The target is the regulatory B subunit of protein phosphatase 2A from Gnathostomata.

Target sequence: LPLCPYSPPHPTQVMFLGEMEEILDVIEPSQFVKIQEPLFKQVARCVSSPHFQVAERALYFWNNEYILSLIEDNCHTVLPAVFGTLYQVSKEHWNQTIVSLIYNVLKTFMEMNGKLFDELTASYKLEKQQEQQKAQERQELWQGLEELRLRRLQGTQGAKEAPLQRLTPQVATSGGQS

Starting antibody Fv, numbered sequentially along each chain: VH: QVQLQESGPGLVKPSETLSLTCTVSGGSISNRYYRWGWIRQPPGKGLEWIGSIDSEGFTLYNPSLKSRVTISVDTSKNQFSLKMNSMTAADTAVYYCARQGHVYSGGGGSVFEHPLDYWGQGTLVTVSS VL: QSALTQPPSVSGAPGQRVAISCTGSSAINLSYVDVHWYQQLPRTAPKLLIYGDSKRPSGVPDRFSGSQSGTSASLVITGLQPEDEADYFCQSFSFYRESIVFGTGTKVTVL

Backbone model:
């Protein structure tokens, strides 16, 4: 059963993460290898949880010395499984304690395997830049269609010819509303 | 539009404590998506970040200054403040307050990496006997 | 080292192109974090010029552009104007030290 995207209440999700840590505390390395990828993909989903207590509990796995040793021995599988989510949440999360906890995890990744960290960062940064460009192009298309619609309404009502407004590119939405 | 204004003494004696306040207008300091920072610039030199705080009181400080700096927020007055102990001549600088966040579309969460999008005009603080 | 390194000055004639580099140290991993740029006109507060490596705030002319590659970032001003004479600072964040870090600053002189 998935721990986080499944709909149990968040105190139950926190309990499941605690129980998983207890299992991992005694897991043999050969058994860890069999479950590591789906496990850490699920841990990553918990970091993305709208409930910050779930995200916080998921991030505390990185404080466990035995689990860290398992991750280090398997970093080429575990780090790619979680990196994209950690990158995204660190850039977007509202709760600054969660962002700081993610920074501690990222510091650990960099110390564990700096070459892999740099490769994942470059790959994910490129992917995000491409997604932002595509989103901006869609926004420009919709703004252009709206300007054309407004121009037709002015023309059909016999109004004076109005200059066509140039569509300006827009950046992605930023944080915070007031 | 958001505006920030520094206030406080322009002259501080060596070894005493600097106390500055930044008043925010045209926006709310209680918005959880923004952080509020202090930056200083010695005359003719570069910019040095002192620290920042959010509306919940979560602070980050420049490690080289942390032992003598306290930043606080007063949401009821829409203000945040800087106290810096044990001032020396090397602390003579223009002190700026600034907002950290994305202003250009709204939305989204806040991160420590966001740009400093609005700055106060700065206030010169001279440390001299 | 907790500063980003920039050349102390660059110059150009009106209409020319100038570029300002911003280089991180081992304590600042520019491959992970975004770079922002500020313009500081004489006797004024800094103003955000470029954010997120390459994005322009509303009101900033498109002759200002930013980029990031490897351990370095760059600000380019094309079509240099007399009003561009100012100090320019890059800025990033060290997640290792959890601190905002500014570049050493570059004075742009318009000849």
């Amino acid at each position: 059963l998935p721990l986080c995207p499944y709909s149990p209440p968040h105190p139950t999700q926190v309990m499941f993460l605690g129980e998983m840590e207890e299992i991992l505390d005694v897991i043999e390395p050969s058994q860890f290898v069999k479950i590591q990828e789906p496990l850490f993909k699920q841990v990553a989903r918990c970091v993305s949880s709208p409930h910050f207590q779930v995200a916080e509990r998921a991030l505390y796995f990185w404080n466990n010395e035995y689990i860290l040793s398992l991750i280090e021995d398997n970093c080429h599988t575990v780090l790619p499984a979680v990196f994209g989510t950690l990158y995204q949440v660190s850039k977007e999360h509202w709760n600054q304690t969660i962002v700081s906890l993610i920074y501690n995890v990222l510091k650990t990744f960099m110390e564990m395997n700096g070459k892999l960290f740099d490769e994942l960062t470059a790959s994910y940064k490129l992917e995000k830049q491409q997604e932002q460009q595509k989103a901006q192009e869609r926004q420009e298309l919709w703004q252009g269609l709206e300007e054309l619609r407004l121009r037709r309404l002015q023309g059909t009502q016999g109004a004076k010819e109005a200059p066509l407004q140039r569509l300006t590119p827009q950046v992605a939405t930023s944080g915070g509303q007031s | 539009q958001v505006q920030l204004q520094e206030s406080g003494p322009g002259l501080v004696k060596p070894s005493e404590t600097l106390s500055l306040t930044c008043t925010v207008s045209g926006g709310s300091i209680s918005n959880r998506y923004y952080r509020w920072g202090w930056i200083r610039q010695p005359p003719g030199k570069g910019l040095e970040w002192i620290g920042s705080i959010d509306s919940e009181g979560f602070t980050l400080y420049n490690p080289s200054l942390k032992s003598r700096v306290t930043i606080s927020v007063d949401t009821s007055k829409n203000q945040f403040s800087l106290k810096m102990n044990s001032m020396t001549a090397a602390d003579t600088a223009v002190y700026y307050c600034a907002r950290q966040g994305h202003v250009y579309s709204g939305g989204g969460g806040s991160v420590f990496e966001h740009p400093l999008d609005y700055w106060g005009q700065g206030t010169l603080v001279t440390v001299s006997s | 080292q907790s500063a980003l390194t920039q050349p102390p000055s660059v110059s150009g004639a009106p209409g020319q192109r100038v570029a300002i580099s911003c280089t991180g140290s081992s304590a600042i991993n520019l491959s992970y974090v975004d770079v922002h740029w500020y313009q500081q006109l004489p006797r004024t507060a800094p103003k955000l010029l470029i954010y997120g490596d390459s994005k322009r705030p509303s009101g900033v002319p498109d002759r200002f552009s930013g980029s990031q590659s490897g351990t370095s970032a760059s600000l380019v001003i094309t079509g240099l104007q007399p009003e561009d004479e100012a100090d320019y600072f890059c800025q990033s964040f060290s997640f290792y030290r959890e601190s905002i870090v500014f570049g050493t600053g570059t004075k742009v002189t318009v000849l």

All structures and effects on binding described here are computational predictions, not measurements.

## Candidate 1

Light-chain Y96H replaces a CDR-L3 tyrosine that lies against target Lys107, Met110 and Glu111 and hydrogen-bonds to Glu111. Predicted affinity falls sharply, and the starting design remains the current lead. No reliable pose emerges, but the shorter histidine may be unable to reach the same partners.

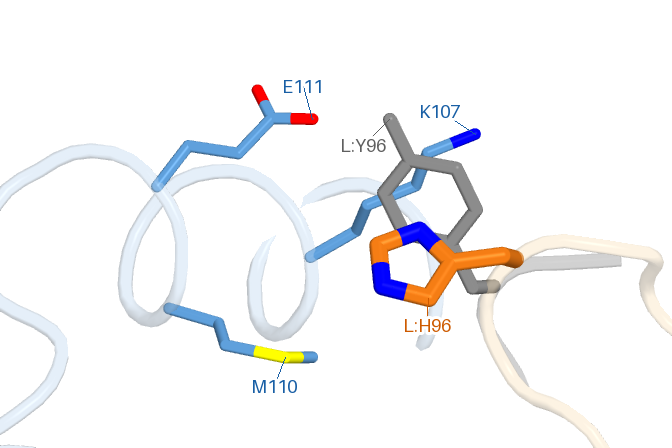
Light-chain Y96H beside target Lys107, Met110 and Glu111, with the old side chain gray, the new one orange and target residues blue. These views use one predicted model apiece and draw its polar contacts as dashes; the discussion ignores those that don't recur across predictions.

## Candidate 2

Heavy-chain G108T alters a CDR-H3 glycine with no lasting target contact, while light-chain F95L replaces a ring touching target Tyr103, Leu106, Lys107, Met110 and Phe117. The calculation disfavors the pair, and it is dropped. With the binding mode uncertain, contacts offer no explanation.

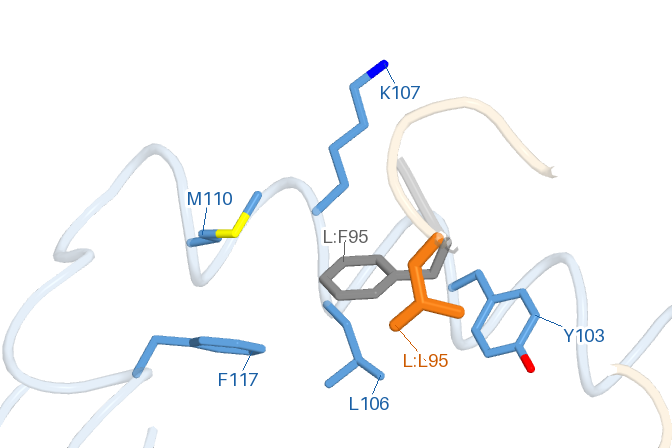
Light-chain F95L, overlaid on the earlier pose, with target Tyr103, Leu106, Lys107, Met110 and Phe117.

## Candidate 3

Heavy-chain F58S, G107N and G109N accompany light-chain D53W. Phe58 rests against target Gln96 and Thr97, Gly107 grazes target Ser174, Gly109 has no steady partner, and Asp53 forms a salt bridge with target Lys125. Predicted affinity falls, so the current lead stands. The pose is unresolved, though losing an aromatic contact and a charge pair could both contribute.

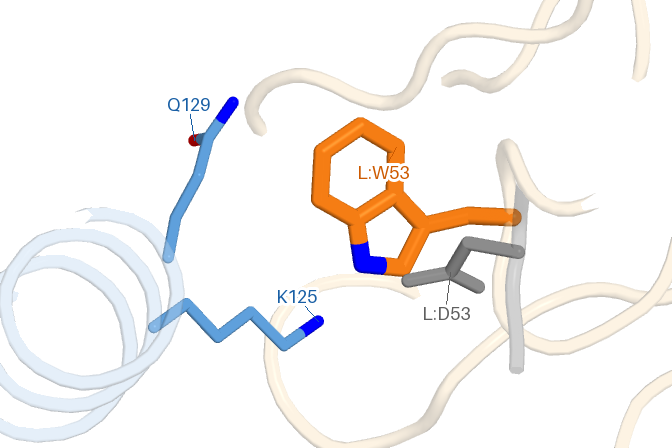
Light-chain D53W near target Lys125 and Gln129.

## Candidate 4

Heavy-chain R35Q and S110E join light-chain Y32F and V33F. Arg35 hydrogen-bonds to target Gln96, while Ser110 brushes target Val99 and Val33 brushes target Lys91 and Lys125. Tyr32 sits among target Tyr87, Lys91, Tyr103, Leu106 and Thr121, hydrogen-bonding to Ser90 and, through its backbone, Lys91.

Predicted affinity rises, making this the current lead. In a shifted pose, light-chain Phe32 loses the Ser90 bond but reaches target Phe83 and Phe117, and Phe33 meets target Tyr103, which heavy-chain Phe112 leaves. Heavy-chain Glu110 contacts target Gln132, and Gln35 only skims target Gln96. Better burial of aromatic rings is a plausible cause, although no mutation is isolated.

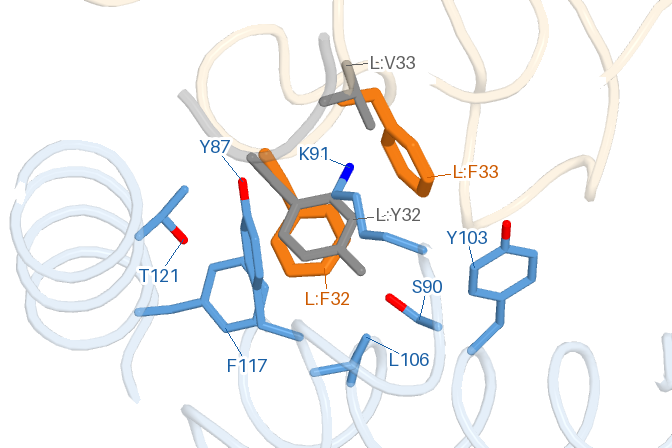
Light-chain Y32F and V33F with target Tyr87, Ser90, Lys91, Tyr103, Leu106, Phe117 and Thr121.

## Candidate 5

Heavy-chain E56R and E110D are combined with light-chain F33L and Y96D. On the target, Glu56 grazes Trp94, Glu110 touches Gln132, Phe33 meets Tyr103, and Tyr96 covers Lys107 and Met110. The set is disfavored by the calculation and discarded. No dependable pose is obtained; one possible cost is replacing a ring with a carboxylate near target Met110 and Glu111.

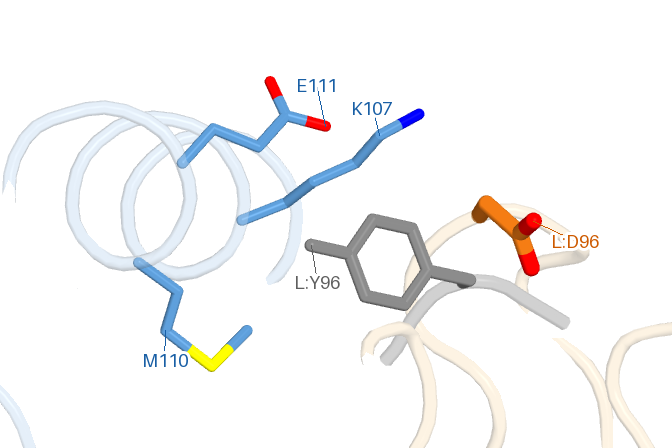
Light-chain Y96D beside target Lys107, Met110 and Glu111.

## Candidate 6

Heavy-chain H102K replaces a histidine at the fringe of target Lys91 and Glu92, and light-chain E98Q replaces a glutamate hydrogen-bonded to target Ser100. The calculation favors this candidate, which becomes the current lead.

The pose adjusts, and heavy-chain Lys102 hydrogen-bonds to the backbone of target Lys91 and His93. Light-chain Gln98 bonds to both backbone and side chain of target Ser100 and to Asn104, and leans on Tyr103. An amide can donate as well as accept hydrogen bonds, which may suit this neutral patch, but either mutation could account for the gain.

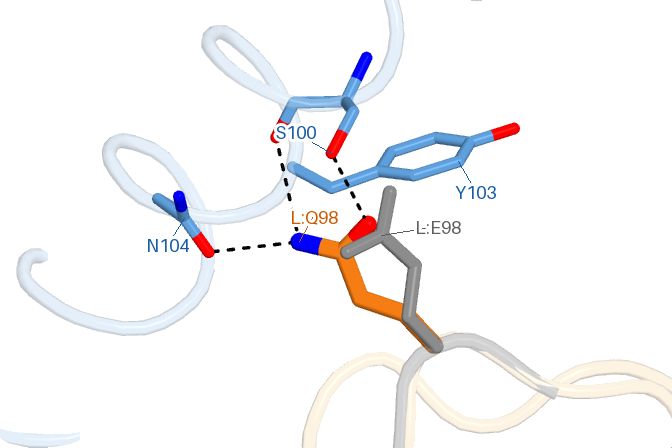
Light-chain E98Q with target Ser100, Tyr103 and Asn104.

## Candidate 7

Light-chain F93I and F95L make two CDR-L3 rings aliphatic. Both phenylalanines touch target Tyr103, and Phe95 also reaches Leu106, Met110 and Phe117. Predicted affinity rises, and both mutations are carried forward.

Both new residues retain target Tyr103, while Leu95 exchanges Phe117 for Lys107. As the binder repositions, heavy-chain Ser52 gains hydrogen bonds to target Gln96 and Phe58 moves from Gln96 to Asn95, while heavy-chain Tyr33 and His114 lose their contacts with target Trp94 and Tyr103, respectively. Smaller side chains may allow closer seating. F95L also appears in the disfavored candidate 2, so its effect probably depends on context.

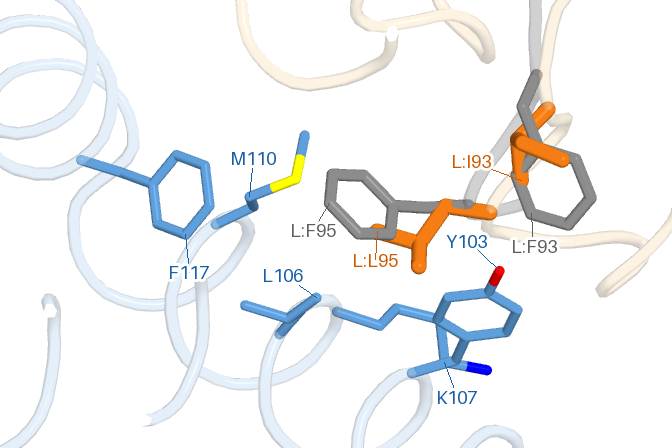
Light-chain F93I and F95L with target Tyr103, Leu106, Lys107, Met110 and Phe117.

## Candidate 8

Heavy-chain I53W enlarges a residue in marginal contact with target Gln96, and light-chain D34W replaces an aspartate salt-bridged to target Lys91. A steep fall in predicted affinity rules out the pair. Heavy-chain Trp53 finds no steady partner, light-chain Trp34 lies against target Lys125, and the displaced pose loses the bonds from heavy-chain Ser52 to target Gln96. The missing charge pair and added bulk are both likely costs.

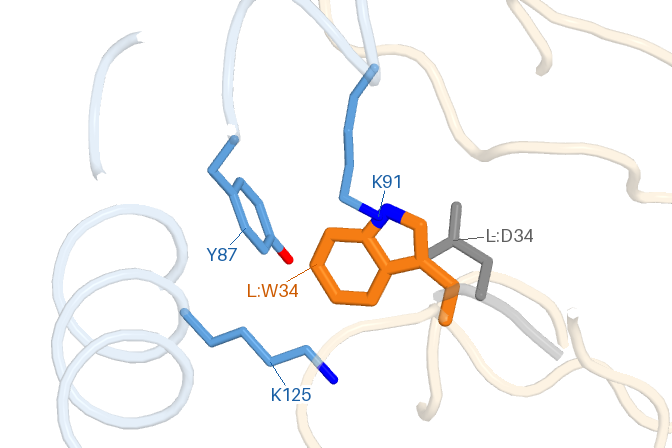
Light-chain D34W near target Tyr87, Lys91 and Lys125.

## Candidate 9

Heavy-chain I53V and G109K, at positions with little or no target contact, accompany light-chain S31A and F32P. The Ser31 backbone bonds to target Lys125, and Phe32 nestles among target Phe83, Tyr87, Leu106, Phe117 and Thr121. The calculation strongly disfavors the combination, leaving the current lead unchanged.

The pose shifts, and neither new heavy-chain residue engages the target. Light-chain Ala31 makes only glancing contacts, while Pro32 loses target Leu106 and Phe117 and trades the backbone bond to Lys91 for bonds to Tyr87 and Lys125. Proline probably underfills the pocket and constrains CDR-L1.

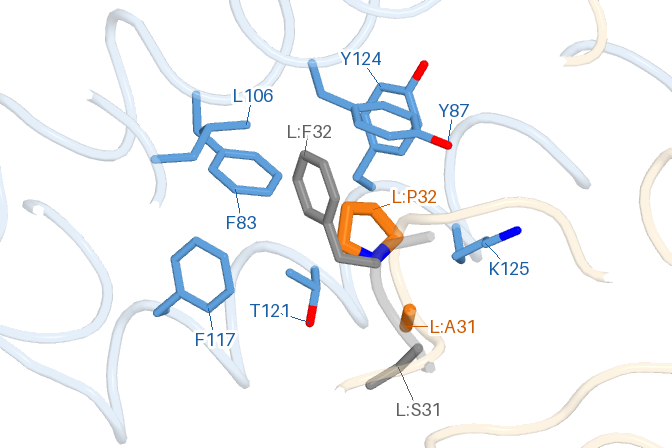
Light-chain S31A and F32P with target Phe83, Tyr87, Leu106, Phe117, Thr121, Tyr124 and Lys125.

## Candidate 10

Light-chain S31L alone replaces the serine whose backbone bonds to target Lys125. Predicted affinity is essentially unchanged, and the current lead is retained. Leucine keeps that bond and adds contact with target Asp118 and Thr121. However, the pose moves and heavy-chain Ser52 and Phe58 lose backbone bonds to target Gln96, perhaps offsetting the gain.

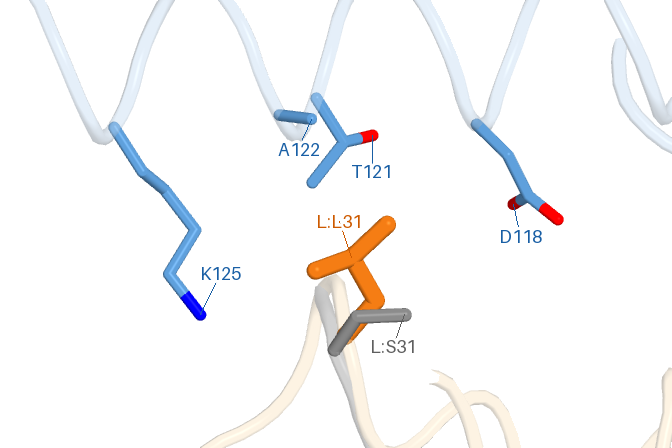
Light-chain S31L beside target Asp118, Thr121, Ala122 and Lys125.

## Candidate 11

Light-chain S31L, at the serine bonded to target Lys125, is now paired with heavy-chain G108T, at the unengaged CDR-H3 glycine. This pairing is favored by the calculation and becomes the current lead.

Leu31 makes the same contacts as in candidate 10, Thr108 lightly touches target Gln132, and heavy-chain Ser52 loses its backbone bond to target Gln96. Comparison with candidate 10 points to Thr108 as the useful addition in this background, though it was part of a disfavored pair in candidate 2. Its slight contact explains little; it may stiffen the glycine-rich loop.

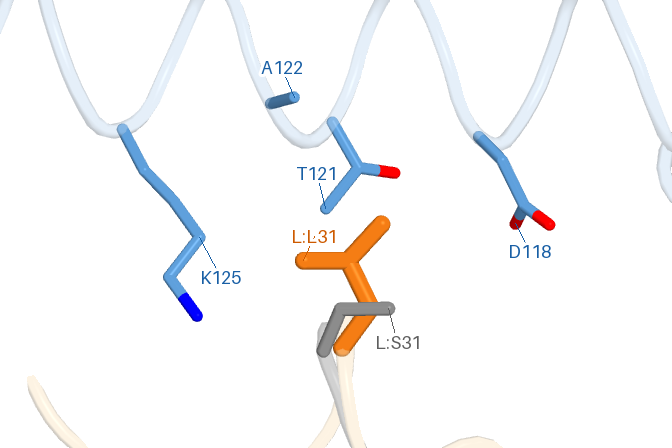
Light-chain S31L with target Asp118, Thr121, Ala122 and Lys125.

## Candidate 12

Heavy-chain R32K replaces a CDR-H1 arginine lying against target Trp94. Although the charge is conserved, predicted affinity falls, and arginine is kept. Lysine makes no lasting contact, and heavy-chain Ser52, Glu56 and Phe58 lose contacts across target Trp94 to Gln96. The flat guanidinium group probably suits the tryptophan ring better than an amine does.

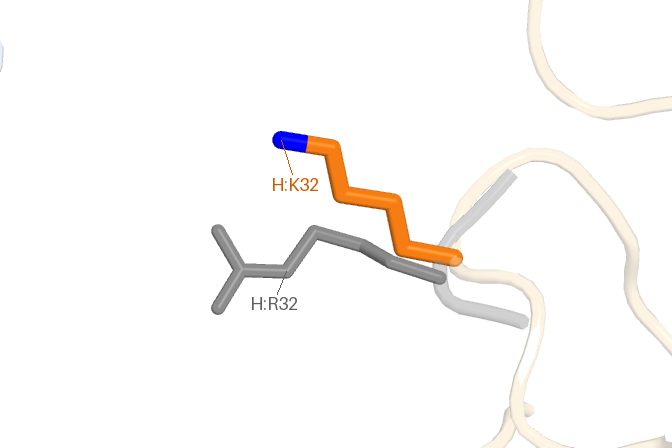
Heavy-chain R32K, with the old binder overlaid on the new pose and no target residue near enough to draw.

## Candidate 13

Heavy-chain D54S, F112W and E113Y come with light-chain F32I. Asp54 touches target Trp94 to Gln96 and bonds to the Gln96 backbone. Phe112 skims target Lys91, Glu113 forms a salt bridge with it, and Phe32 fills the pocket around target Phe83 and Phe117. Predicted affinity drops substantially, and none is kept.

In the altered pose, heavy-chain Ser54 only brushes target Trp94, and Trp112 and Tyr113 only brush target Lys91. Light-chain Ile32 still touches target Phe117 and Thr121 but no longer lies against Phe83 or Leu106. Several anchors weaken together, so their individual costs cannot be separated.

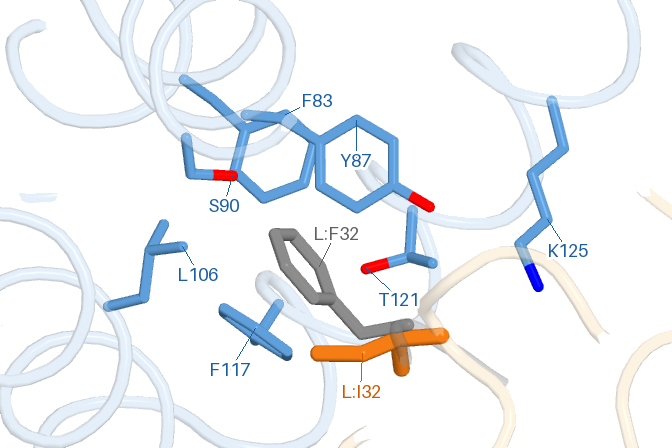
Light-chain F32I with target Phe83, Tyr87, Ser90, Leu106, Phe117, Thr121 and Lys125.

## Candidate 14

Heavy-chain E113D shortens the acidic side chain paired with target Lys91. The calculation favors the mutation, and it is adopted. Aspartate preserves the contact and salt bridge, while heavy-chain Ser52 loses its remaining bond to target Gln96. The contacts do not explain the gain, though a less flexible side chain may cost less to immobilize.

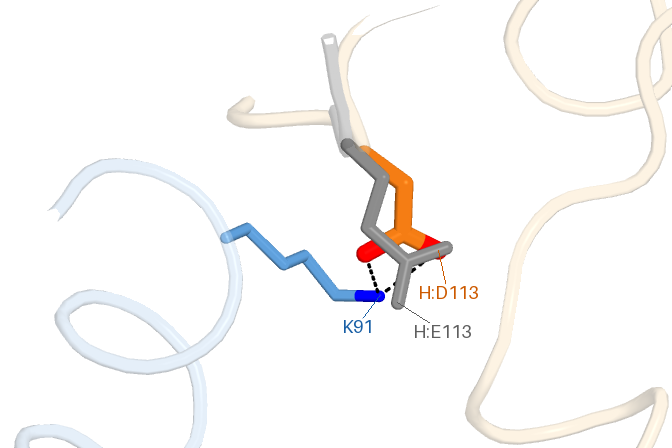
Heavy-chain E113D beside target Lys91.

## Final design and target preferences

Candidate 14 is the best overall, with a confidently modelled interface and predicted affinity far above the starting design's. It carries heavy-chain R35Q, H102K, G108T, S110E and E113D, and light-chain S31L, Y32F, V33F, F93I, F95L and E98Q.

Final sequence: VH: QVQLQESGPGLVKPSETLSLTCTVSGGSISNRYYQWGWIRQPPGKGLEWIGSIDSEGFTLYNPSLKSRVTISVDTSKNQFSLKMNSMTAADTAVYYCARQGKVYSGGTGEVFDHPLDYWGQGTLVTVSS VL: QSALTQPPSVSGAPGQRVAISCTGSSAINLLFFDVHWYQQLPRTAPKLLIYGDSKRPSGVPDRFSGSQSGTSASLVITGLQPEDEADYFCQSISLYRQSIVFGTGTKVTVL

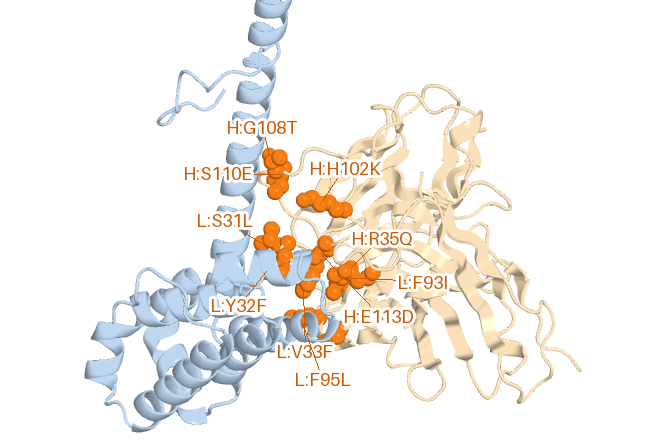
The final complex, with the target pale blue, the binder pale orange and side chains that differ from the start shown as orange spheres.

The predictions favor nonpolar light-chain side chains on the target's helices: phenylalanine at 32 in the pocket formed by target Phe83, Tyr87, Leu106, Phe117 and Thr121, with Phe33, Ile93 and Leu95 around target Tyr103. Acids suit the nearby lysines, with heavy-chain Asp113 and light-chain Asp34 facing target Lys91 and light-chain Asp53 facing target Lys125. Light-chain Gln98 supplies a neutral amide for target Ser100 and Asn104. On the heavy chain, Arg32 and Asp54 hold target Trp94 and Gln96, while Thr108 and Glu110 reach target Gln132.

The calculations argue against lysine at heavy-chain 32 and, in the starting background, histidine at light-chain 96. Proline or isoleucine at light-chain 32 and aromatic replacements for the lysine-paired acids also appear best avoided, although each is tested only alongside other mutations.